# Substitutions in a minibinder against a DUF982 protein

The target is a DUF982 domain-containing protein from Rhizobiaceae, or possibly one domain of it.

Target sequence: MSARPFSPVWVTLPGRPPRRVDSAFEALECLMGGWPITTHSTYRRAVQACRDAIDGFVPATKAREAFLAAARTIGATTSTKPAKHHDIAAAARASKGAFDGIVQL

Starting binder, 84 residues: PSKEYKEVIRLGEEFIEKAKSLSNEERIKELERIIEELSKKANDEETKIAISDLKIGLRFIKRRGFEIGVNFLKLSIEEMRAKQ

Computed backbone of the complex, before any changes:
Amino acid sequence: MSARPFSPVWVTLPGRPPRRVDSAFEALECLMGGWPITTHSTYRRAVQACRDAIDGFVPATKAREAFLAAARTIGATTSTKPAKHHDIAAAARASKGAFDGIVQL
Amino acid sequence: PSKEYKEVIRLGEEFIEKAKSLSNEERIKELERIIEELSKKANDEETKIAISDLKIGLRFIKRRGFEIGVNFLKLSIEEMRAKQ
Repeated sequence: MSARPFSPVWVTLPGRPPRRVDSAFEALECLMGGWPITTHSTYRRAVQACRDAIDGFVPATKAREAFLAAARTIGATTSTKPAKHHDIAAAARASKGAFDGIVQL
Repeated sequence: PSKEYKEVIRLGEEFIEKAKSLSNEERIKELERIIEELSKKANDEETKIAISDLKIGLRFIKRRGFEIGVNFLKLSIEEMRAKQ
């Protein structure tokens, strides 16, 4: 069973540090691990596209596109470049300060 | 849907319930056993796809923990039952 790699994307959910996603399996992990809103059709399409890519029925780029559409629907920030070091530190401080004792991601 | 497809649903649901009282090590071994048994009998594409979903659930249990794996397995089984 292949993870089905694709060109990395950095996804930032509100109040959380950026996360690198570089495969259909990792995209599916994000969708299954506390995704903010699961009732939009883009969520269902992303889940299905990631599963289909893992199974080899669609290209990994279809999973990537569907995942990004689901991320846009919930207002997540996406980038094709890694977050800069100071941006990561600021996001981590904000999450820690607002979340004293609860882990996000 | 084939007899083998229905068996994936049955063993998947049985696993989810049984696994509540298992350690994570035991969950992994049990799901591996179930996948192996089902794979030996699978003779149609829909059953093979259903088994692949169990393998994805297993990978979640190994890498992220039981809760994420069960969330995925429950979603997958709901979809399998809807296709019956």

The site is mostly helical, with nonpolar target residues (Phe25, Leu28, Met32, Val47, Ile54) among charged ones (Glu29, Arg44, Arg51, Asp55). Binder helices 3 and 4 face it. All structures and binding outcomes here are computed, not measured. Each trial alters the baseline, the best binder so far.

## Trial 1: I68L

Binder Ile68, in helix 4, rests on target Gly33. Bottom line on I68L: predicted binding is essentially unaffected. Leucine touches target Met32 instead, apparently an even trade.

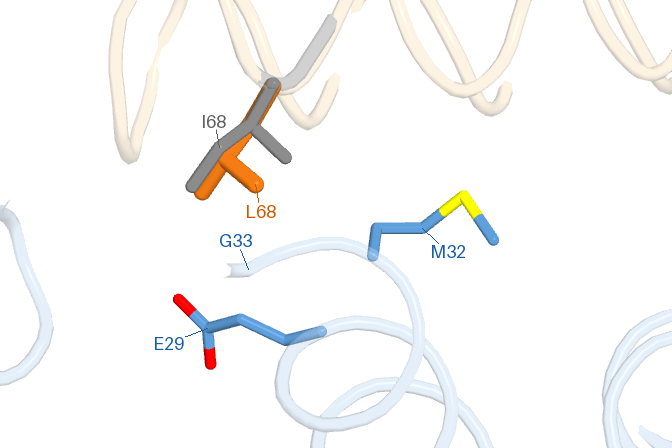
I68L near target Glu29, Met32 and Gly33, with the old side chain gray, the new one orange and target residues blue. Dashes in these pictures mark polar contacts in a single prediction; the discussion ignores those that don't recur across predictions.

## Trial 2: E45R, N71F

Binder Glu45 (helix 3) grazes target Phe57, and binder Asn71 (helix 4) grazes target Met32. The verdict on the pair is unchanged predicted binding. Arg45 stays peripheral, while Phe71 packs against Met32 without evident benefit.

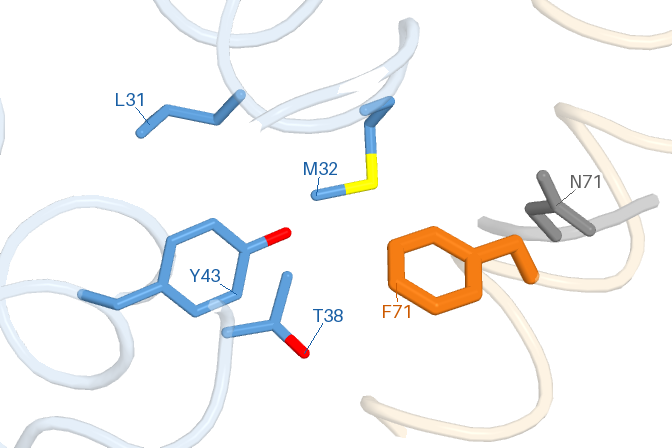
N71F near target Leu31, Met32, Thr38 and Tyr43.

## Trial 3: E79K

Binder Glu79, in helix 4, forms salt bridges with target Arg44 and Arg51. The predicted outcome of E79K for target engagement is a loss. Lysine hydrogen-bonds to target Gln48 but puts positive charge near Arg51, probably a poor exchange in this baseline.

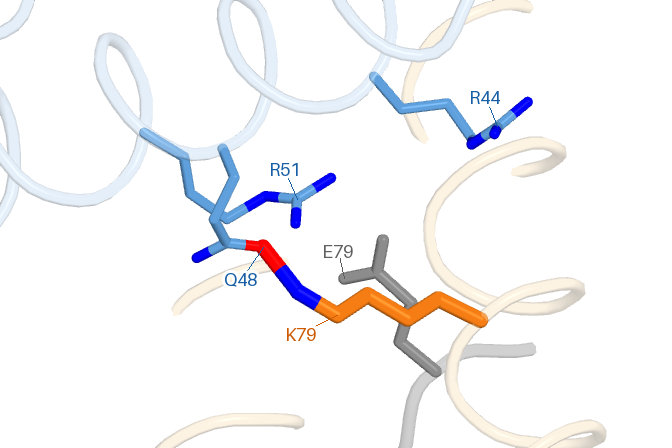
E79K near target Arg44, Gln48 and Arg51.

## Trial 4: R59W

Binder Arg59, in helix 3, lies against target Phe25. R59W yields a binder predicted to grip far less firmly than the baseline. No reliable pose emerges; the rigid indole may not fit where a flexible chain does.

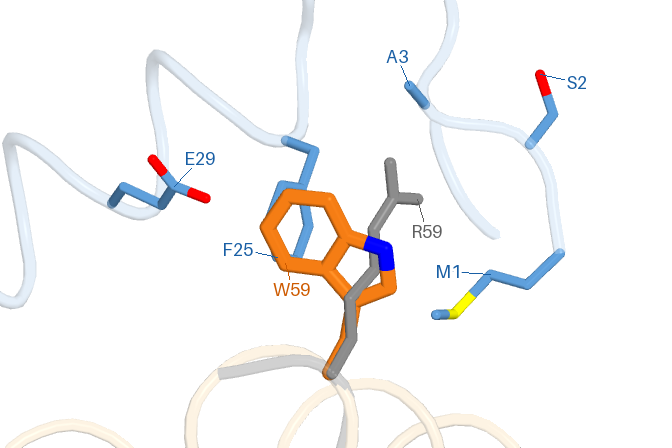
R59W overlaid on the baseline pose, near target Met1, Ala3 and Phe25.

## Trial 5: E79I

This substitution puts a nonpolar branch where binder Glu79 pairs with target Arg44 and Arg51. Bottom line on E79I: poorer predicted binding. Isoleucine only brushes the arginines, suggesting that this baseline relies on the acid.

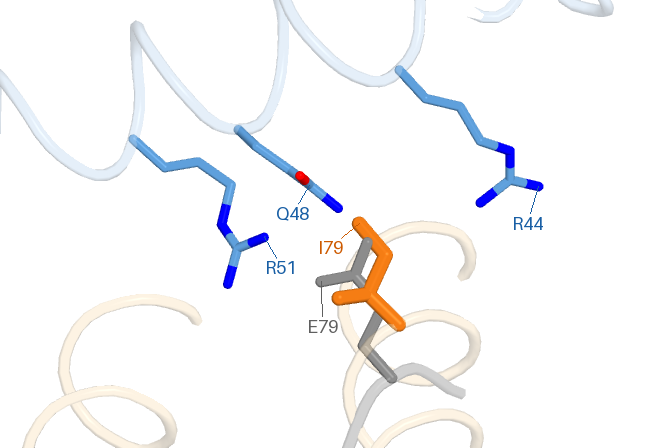
E79I near target Arg44, Gln48 and Arg51.

## Trial 6: F60Y

Binder Phe60, in helix 3, nestles among target Phe25, Leu28, Glu29 and Met32. The verdict on F60Y is sharply reduced predicted binding. The complex cannot be placed with confidence. This largely nonpolar patch may lack room or a partner for the hydroxyl.

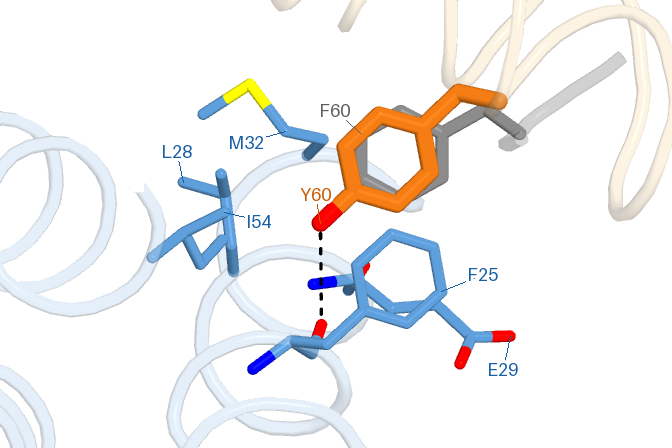
F60Y near target Phe25, Leu28, Glu29 and Met32.

## Trial 7: K55Y, F60A, R64M, L75I

Binder Lys55 touches target Met1, and binder Phe60 covers the patch around target Phe25. Binder Arg64 pairs with target Glu29, and binder Leu75 meets target Val47. The predicted outcome for engagement is a large loss. The pose is uncertain; stripping both a ring and a salt bridge is a plausible cause, but neither is isolated.

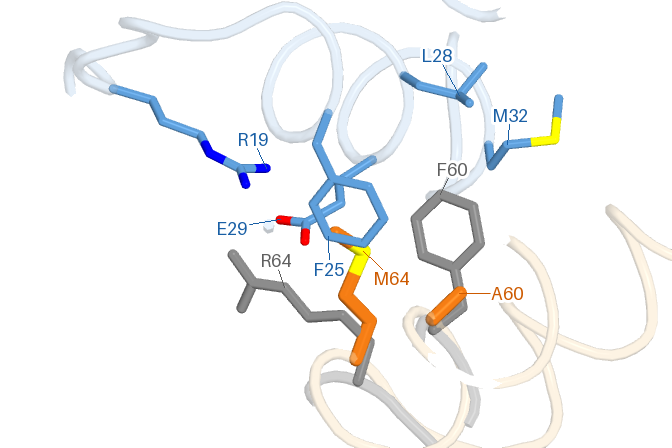
R64M and F60A overlaid on the baseline pose, near target Phe25, Glu29 and Met32.

## Trial 8: S2K, S52E, R59Y, L75D

Binder Ser2, in a loop, has no steady contact, while binder Ser52 hydrogen-bonds to target Asp55. Binder Arg59 and Leu75 touch target Phe25 and Val47, respectively. The set yields a binder predicted to hold far less firmly than the baseline. No dependable pose results. Glu52 might repel Asp55, and Tyr59 might fit badly.

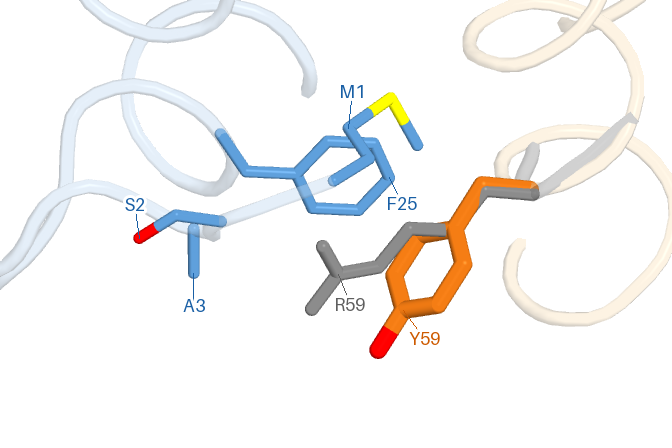
R59Y overlaid on the baseline pose, near target Met1, Ala3 and Phe25.

## Trial 9: L75D

Binder Leu75, in helix 4, sits against target Val47. Bottom line on L75D alone: improved predicted binding. Aspartate touches target Met32 and bridges to target Arg44, while binder Arg59 gains target Ala3. The charge pair likely helps, so Asp75 alone does not explain trial 8. It joins the baseline.

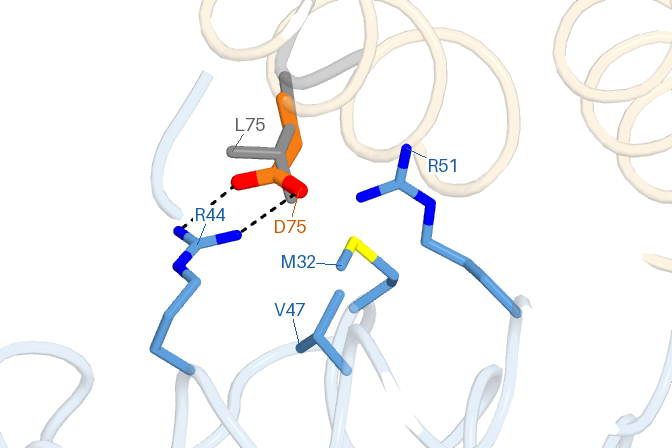
L75D near target Met32, Arg44, Val47 and Arg51.

## Trial 10: F60L

Binder Phe60 now contacts target Phe25, Leu28 and Glu29. The verdict on F60L is improved predicted binding. Leucine keeps Phe25 and Glu29, and binder Arg63 now packs against the former and pairs with the latter, though binder Arg59 leaves target Ala3. A smaller nonpolar residue may let Arg63 settle in. Leu60 is kept.

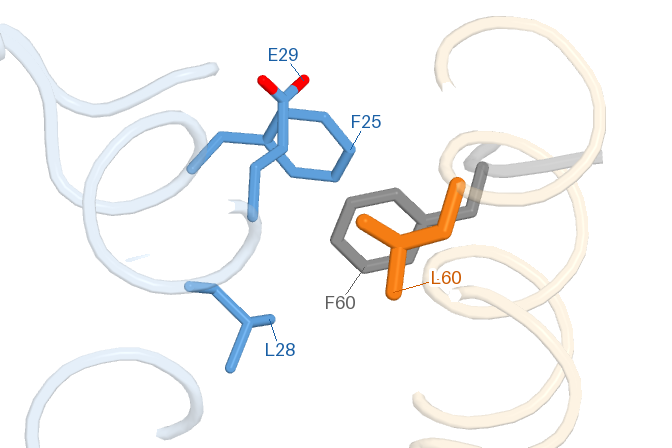
F60L near target Phe25, Leu28 and Glu29.

## Trial 11: F72Y, D75L

Binder Phe72, in helix 4, touches target Leu28, Met32 and Arg51, and binder Asp75 pairs with target Arg44. The predicted outcome for engagement is an improvement. Tyr72 retains Leu28 and Met32, and Leu75 covers target Met32 and Val47. Binder Glu79 gains a hydrogen bond to target Gln48, while binder Asp53 trades its Arg51 salt bridge for packing. Nonpolar coverage may compensate for the lost charge pairs, but credit cannot be divided. Both carry forward.

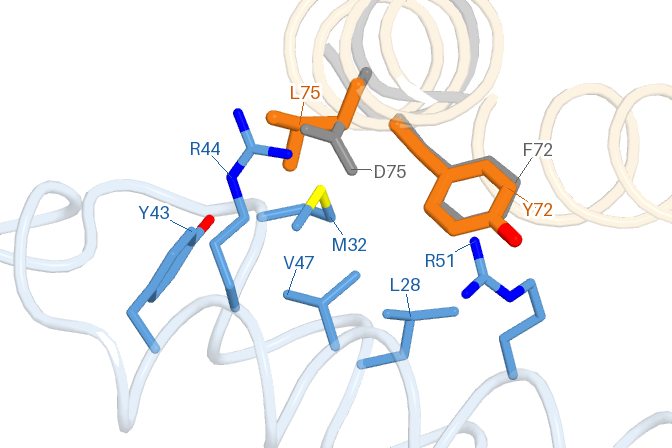
F72Y and D75L near target Leu28, Met32, Arg44, Val47 and Arg51.

## Trial 12: K48E, I56D, R59Y, I68A

Binder Lys48 has no steady partner. Binder Ile56 touches target Ile54, binder Arg59 meets target Phe25 and the Met1 backbone, and binder Ile68 covers target Met32 and Gly33. These substitutions yield a much weaker predicted grip than the baseline's. The pose is unresolved. A charge against Ile54 and another ring at 59 are both suspects.

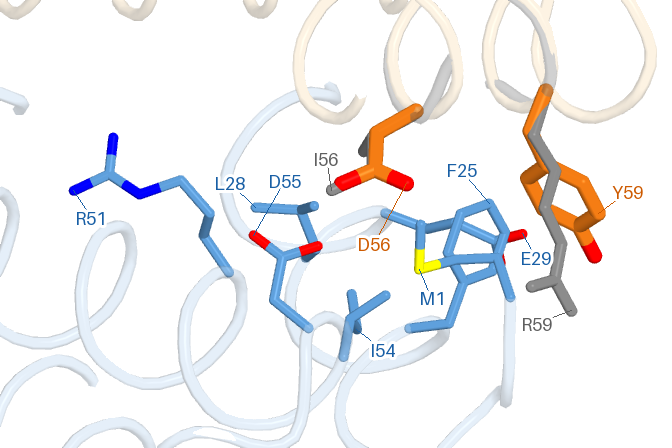
R59Y and I56D overlaid on the baseline pose, near target Phe25, Ile54 and Asp55.

## Trial 13: I68M, Y72S

Binder Ile68 lies on target Met32 and Gly33, and binder Tyr72 on target Leu28 and Met32. Bottom line on the pair: poorer predicted binding. Met68 adds target Glu29. Ser72 keeps Met32 and makes a backbone hydrogen bond with target Arg51, but loses Leu28. The missing ring may outweigh the gains, though Y72S is not tested alone.

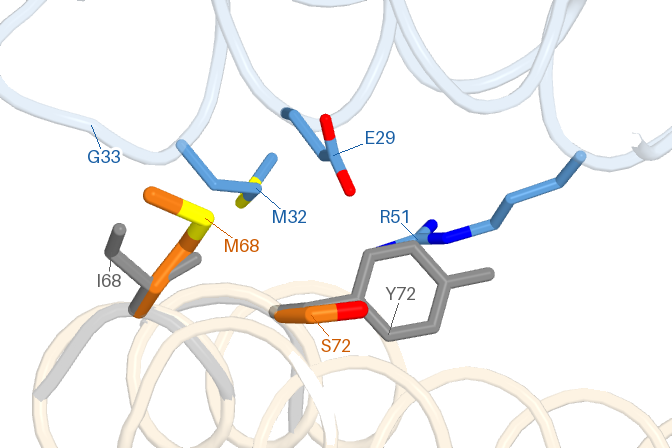
I68M and Y72S near target Glu29, Met32, Gly33 and Arg51, with the baseline overlaid on the new pose.

## Trial 14: R59Q

Binder Arg59 contacts target Phe25 and hydrogen-bonds to the target Met1 backbone. The verdict on R59Q is unchanged predicted binding. Glutamine packs against both, suggesting that a slender, flexible chain matters more than charge. Arg59 stays.

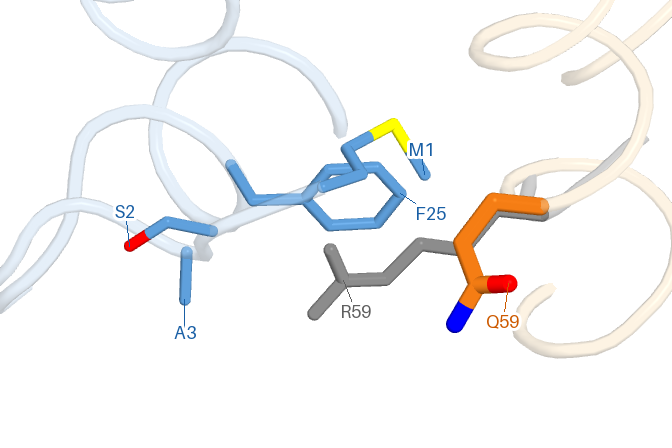
R59Q near target Met1, Ser2, Ala3 and Phe25.

## Trial 15: E78D

Binder Glu78, in helix 4, pairs with target Arg44. The predicted outcome of E78D for engagement is no appreciable change. The shorter acid loses steady contact, but binder Asp53 regains its salt bridge to target Arg51, perhaps compensating. Glu78 stays.

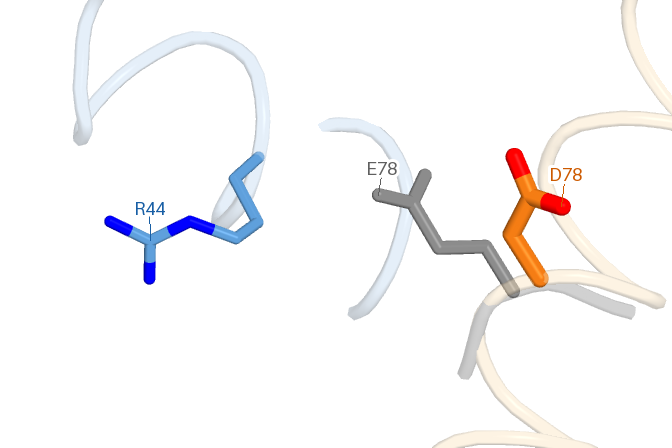
E78D near target Arg44.

## Trial 16: E79I

Binder Glu79 now engages target Gln48 as well as Arg44 and Arg51. E79I yields a binder predicted to grip about as firmly as the baseline. Isoleucine rests on Gln48, and binder Asp53 and Ile56 gain contacts with Arg51. Unlike in trial 5, the baseline has Glu78 paired with Arg44, which may make Glu79 dispensable. The substitution is not kept.

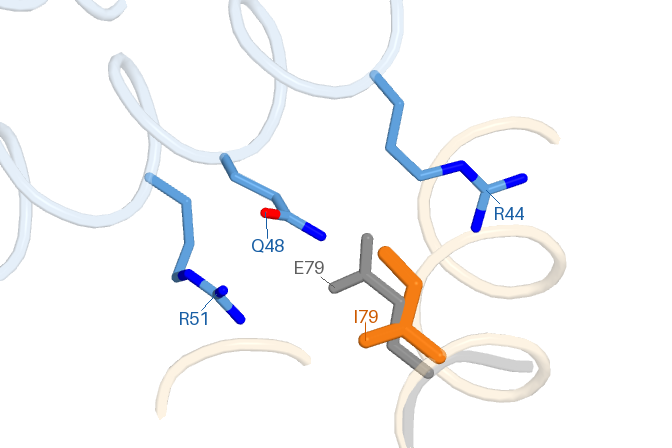
E79I near target Arg44, Gln48 and Arg51.

## Trial 17: I49V, I56V, R64L, E78M

Binder Ile49 and Ile56 touch target Phe57 and Ile54, while binder Arg64 and Glu78 pair with target Glu29 and Arg44. Bottom line on the set: much poorer predicted binding. No credible pose is found. Trimmed nonpolar contacts and lost charge pairs may add up.

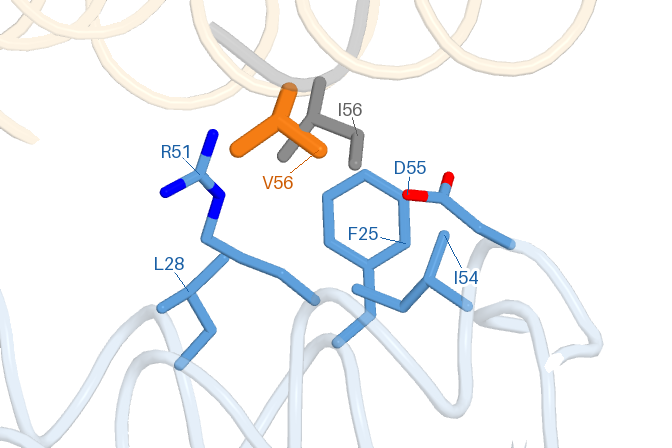
I56V near target Phe25, Leu28, Arg51 and Ile54.

## Trial 18: E45K, I68Y, G69A, E79K

Binder Glu45 skims target Phe57, binder Ile68 covers target Met32 and Gly33, binder Gly69 has no steady contact, and binder Glu79 engages target Arg44, Gln48 and Arg51. The verdict is improved predicted binding. Tyr68 extends to target Glu29, and Lys79 hydrogen-bonds to Gln48. Binder Ile49, Asp53 and Tyr72 gain contacts with Arg51, perhaps offsetting the lost acid. Lys45 and Ala69 lack steady partners, though alanine may stabilize helix 4. No single substitution can be credited, and all are kept.

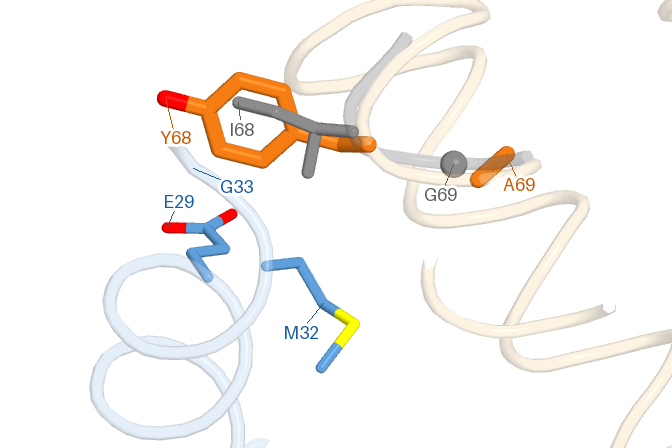
I68Y and G69A near target Glu29, Met32 and Gly33.

## Trial 19: S52M, K55I

Binder Ser52 hydrogen-bonds to target Asp55, and binder Lys55 lies against target Met1. The predicted outcome for engagement is a large loss. The model gives no trustworthy pose. Replacing a small hydrogen-bond donor with methionine may be costly, but K55I could also contribute.

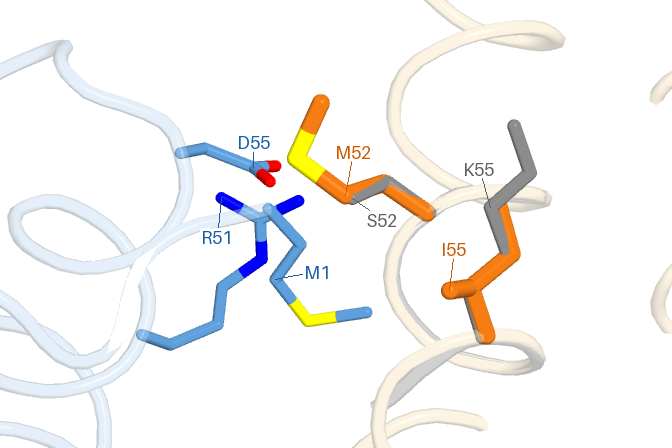
S52M and K55I overlaid on the baseline pose, near target Met1, Arg51 and Asp55.

## What the predictions favor

The best design, from trial 18, carries E45K, F60L, I68Y, G69A, F72Y and E79K. Its modelled interface is confident, and its predicted binding is far better than the start's.

Final sequence: PSKEYKEVIRLGEEFIEKAKSLSNEERIKELERIIEELSKKANDKETKIAISDLKIGLRLIKRRGFEYAVNYLKLSIEKMRAKQ

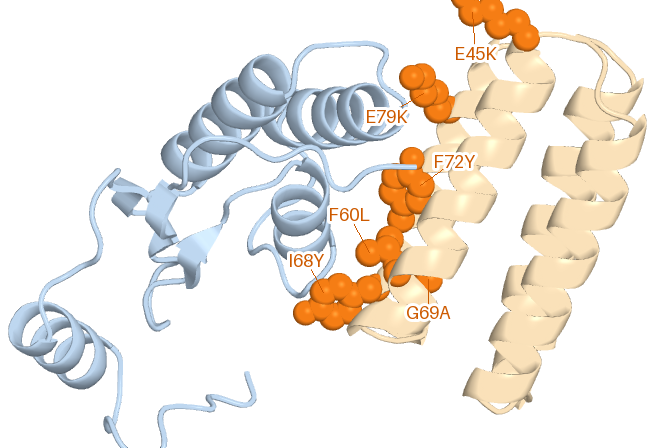
The final complex, with the target pale blue, the binder pale orange and side chains that differ from the start as orange spheres.

The predictions favor a nonpolar center. On binder helix 3, that means leucine at 60 and a flexible arginine or glutamine at 59 against target Phe25. On helix 4, Tyr68, Tyr72 and Leu75 cover target Met32 and its neighbors, although these arrive in combinations and aspartate also serves at 75. Binder Ile49 and Ile56 retain their packing against target Phe57 and Ile54.

Complementary polar groups surround this center: binder Arg63 and Arg64 for target Glu29, binder Ser52 for target Asp55, binder Asp53 for target Arg51, and binder Glu78 for target Arg44. The acid at binder position 79 appears replaceable once other residues engage both target arginines.

The clearest substitutions to avoid are tryptophan at 59 and tyrosine at 60. Tyrosine at 59, replacing Ser52 or Arg64, and shrinking Ile56 or Tyr72 also accompany predicted losses, but only alongside other changes.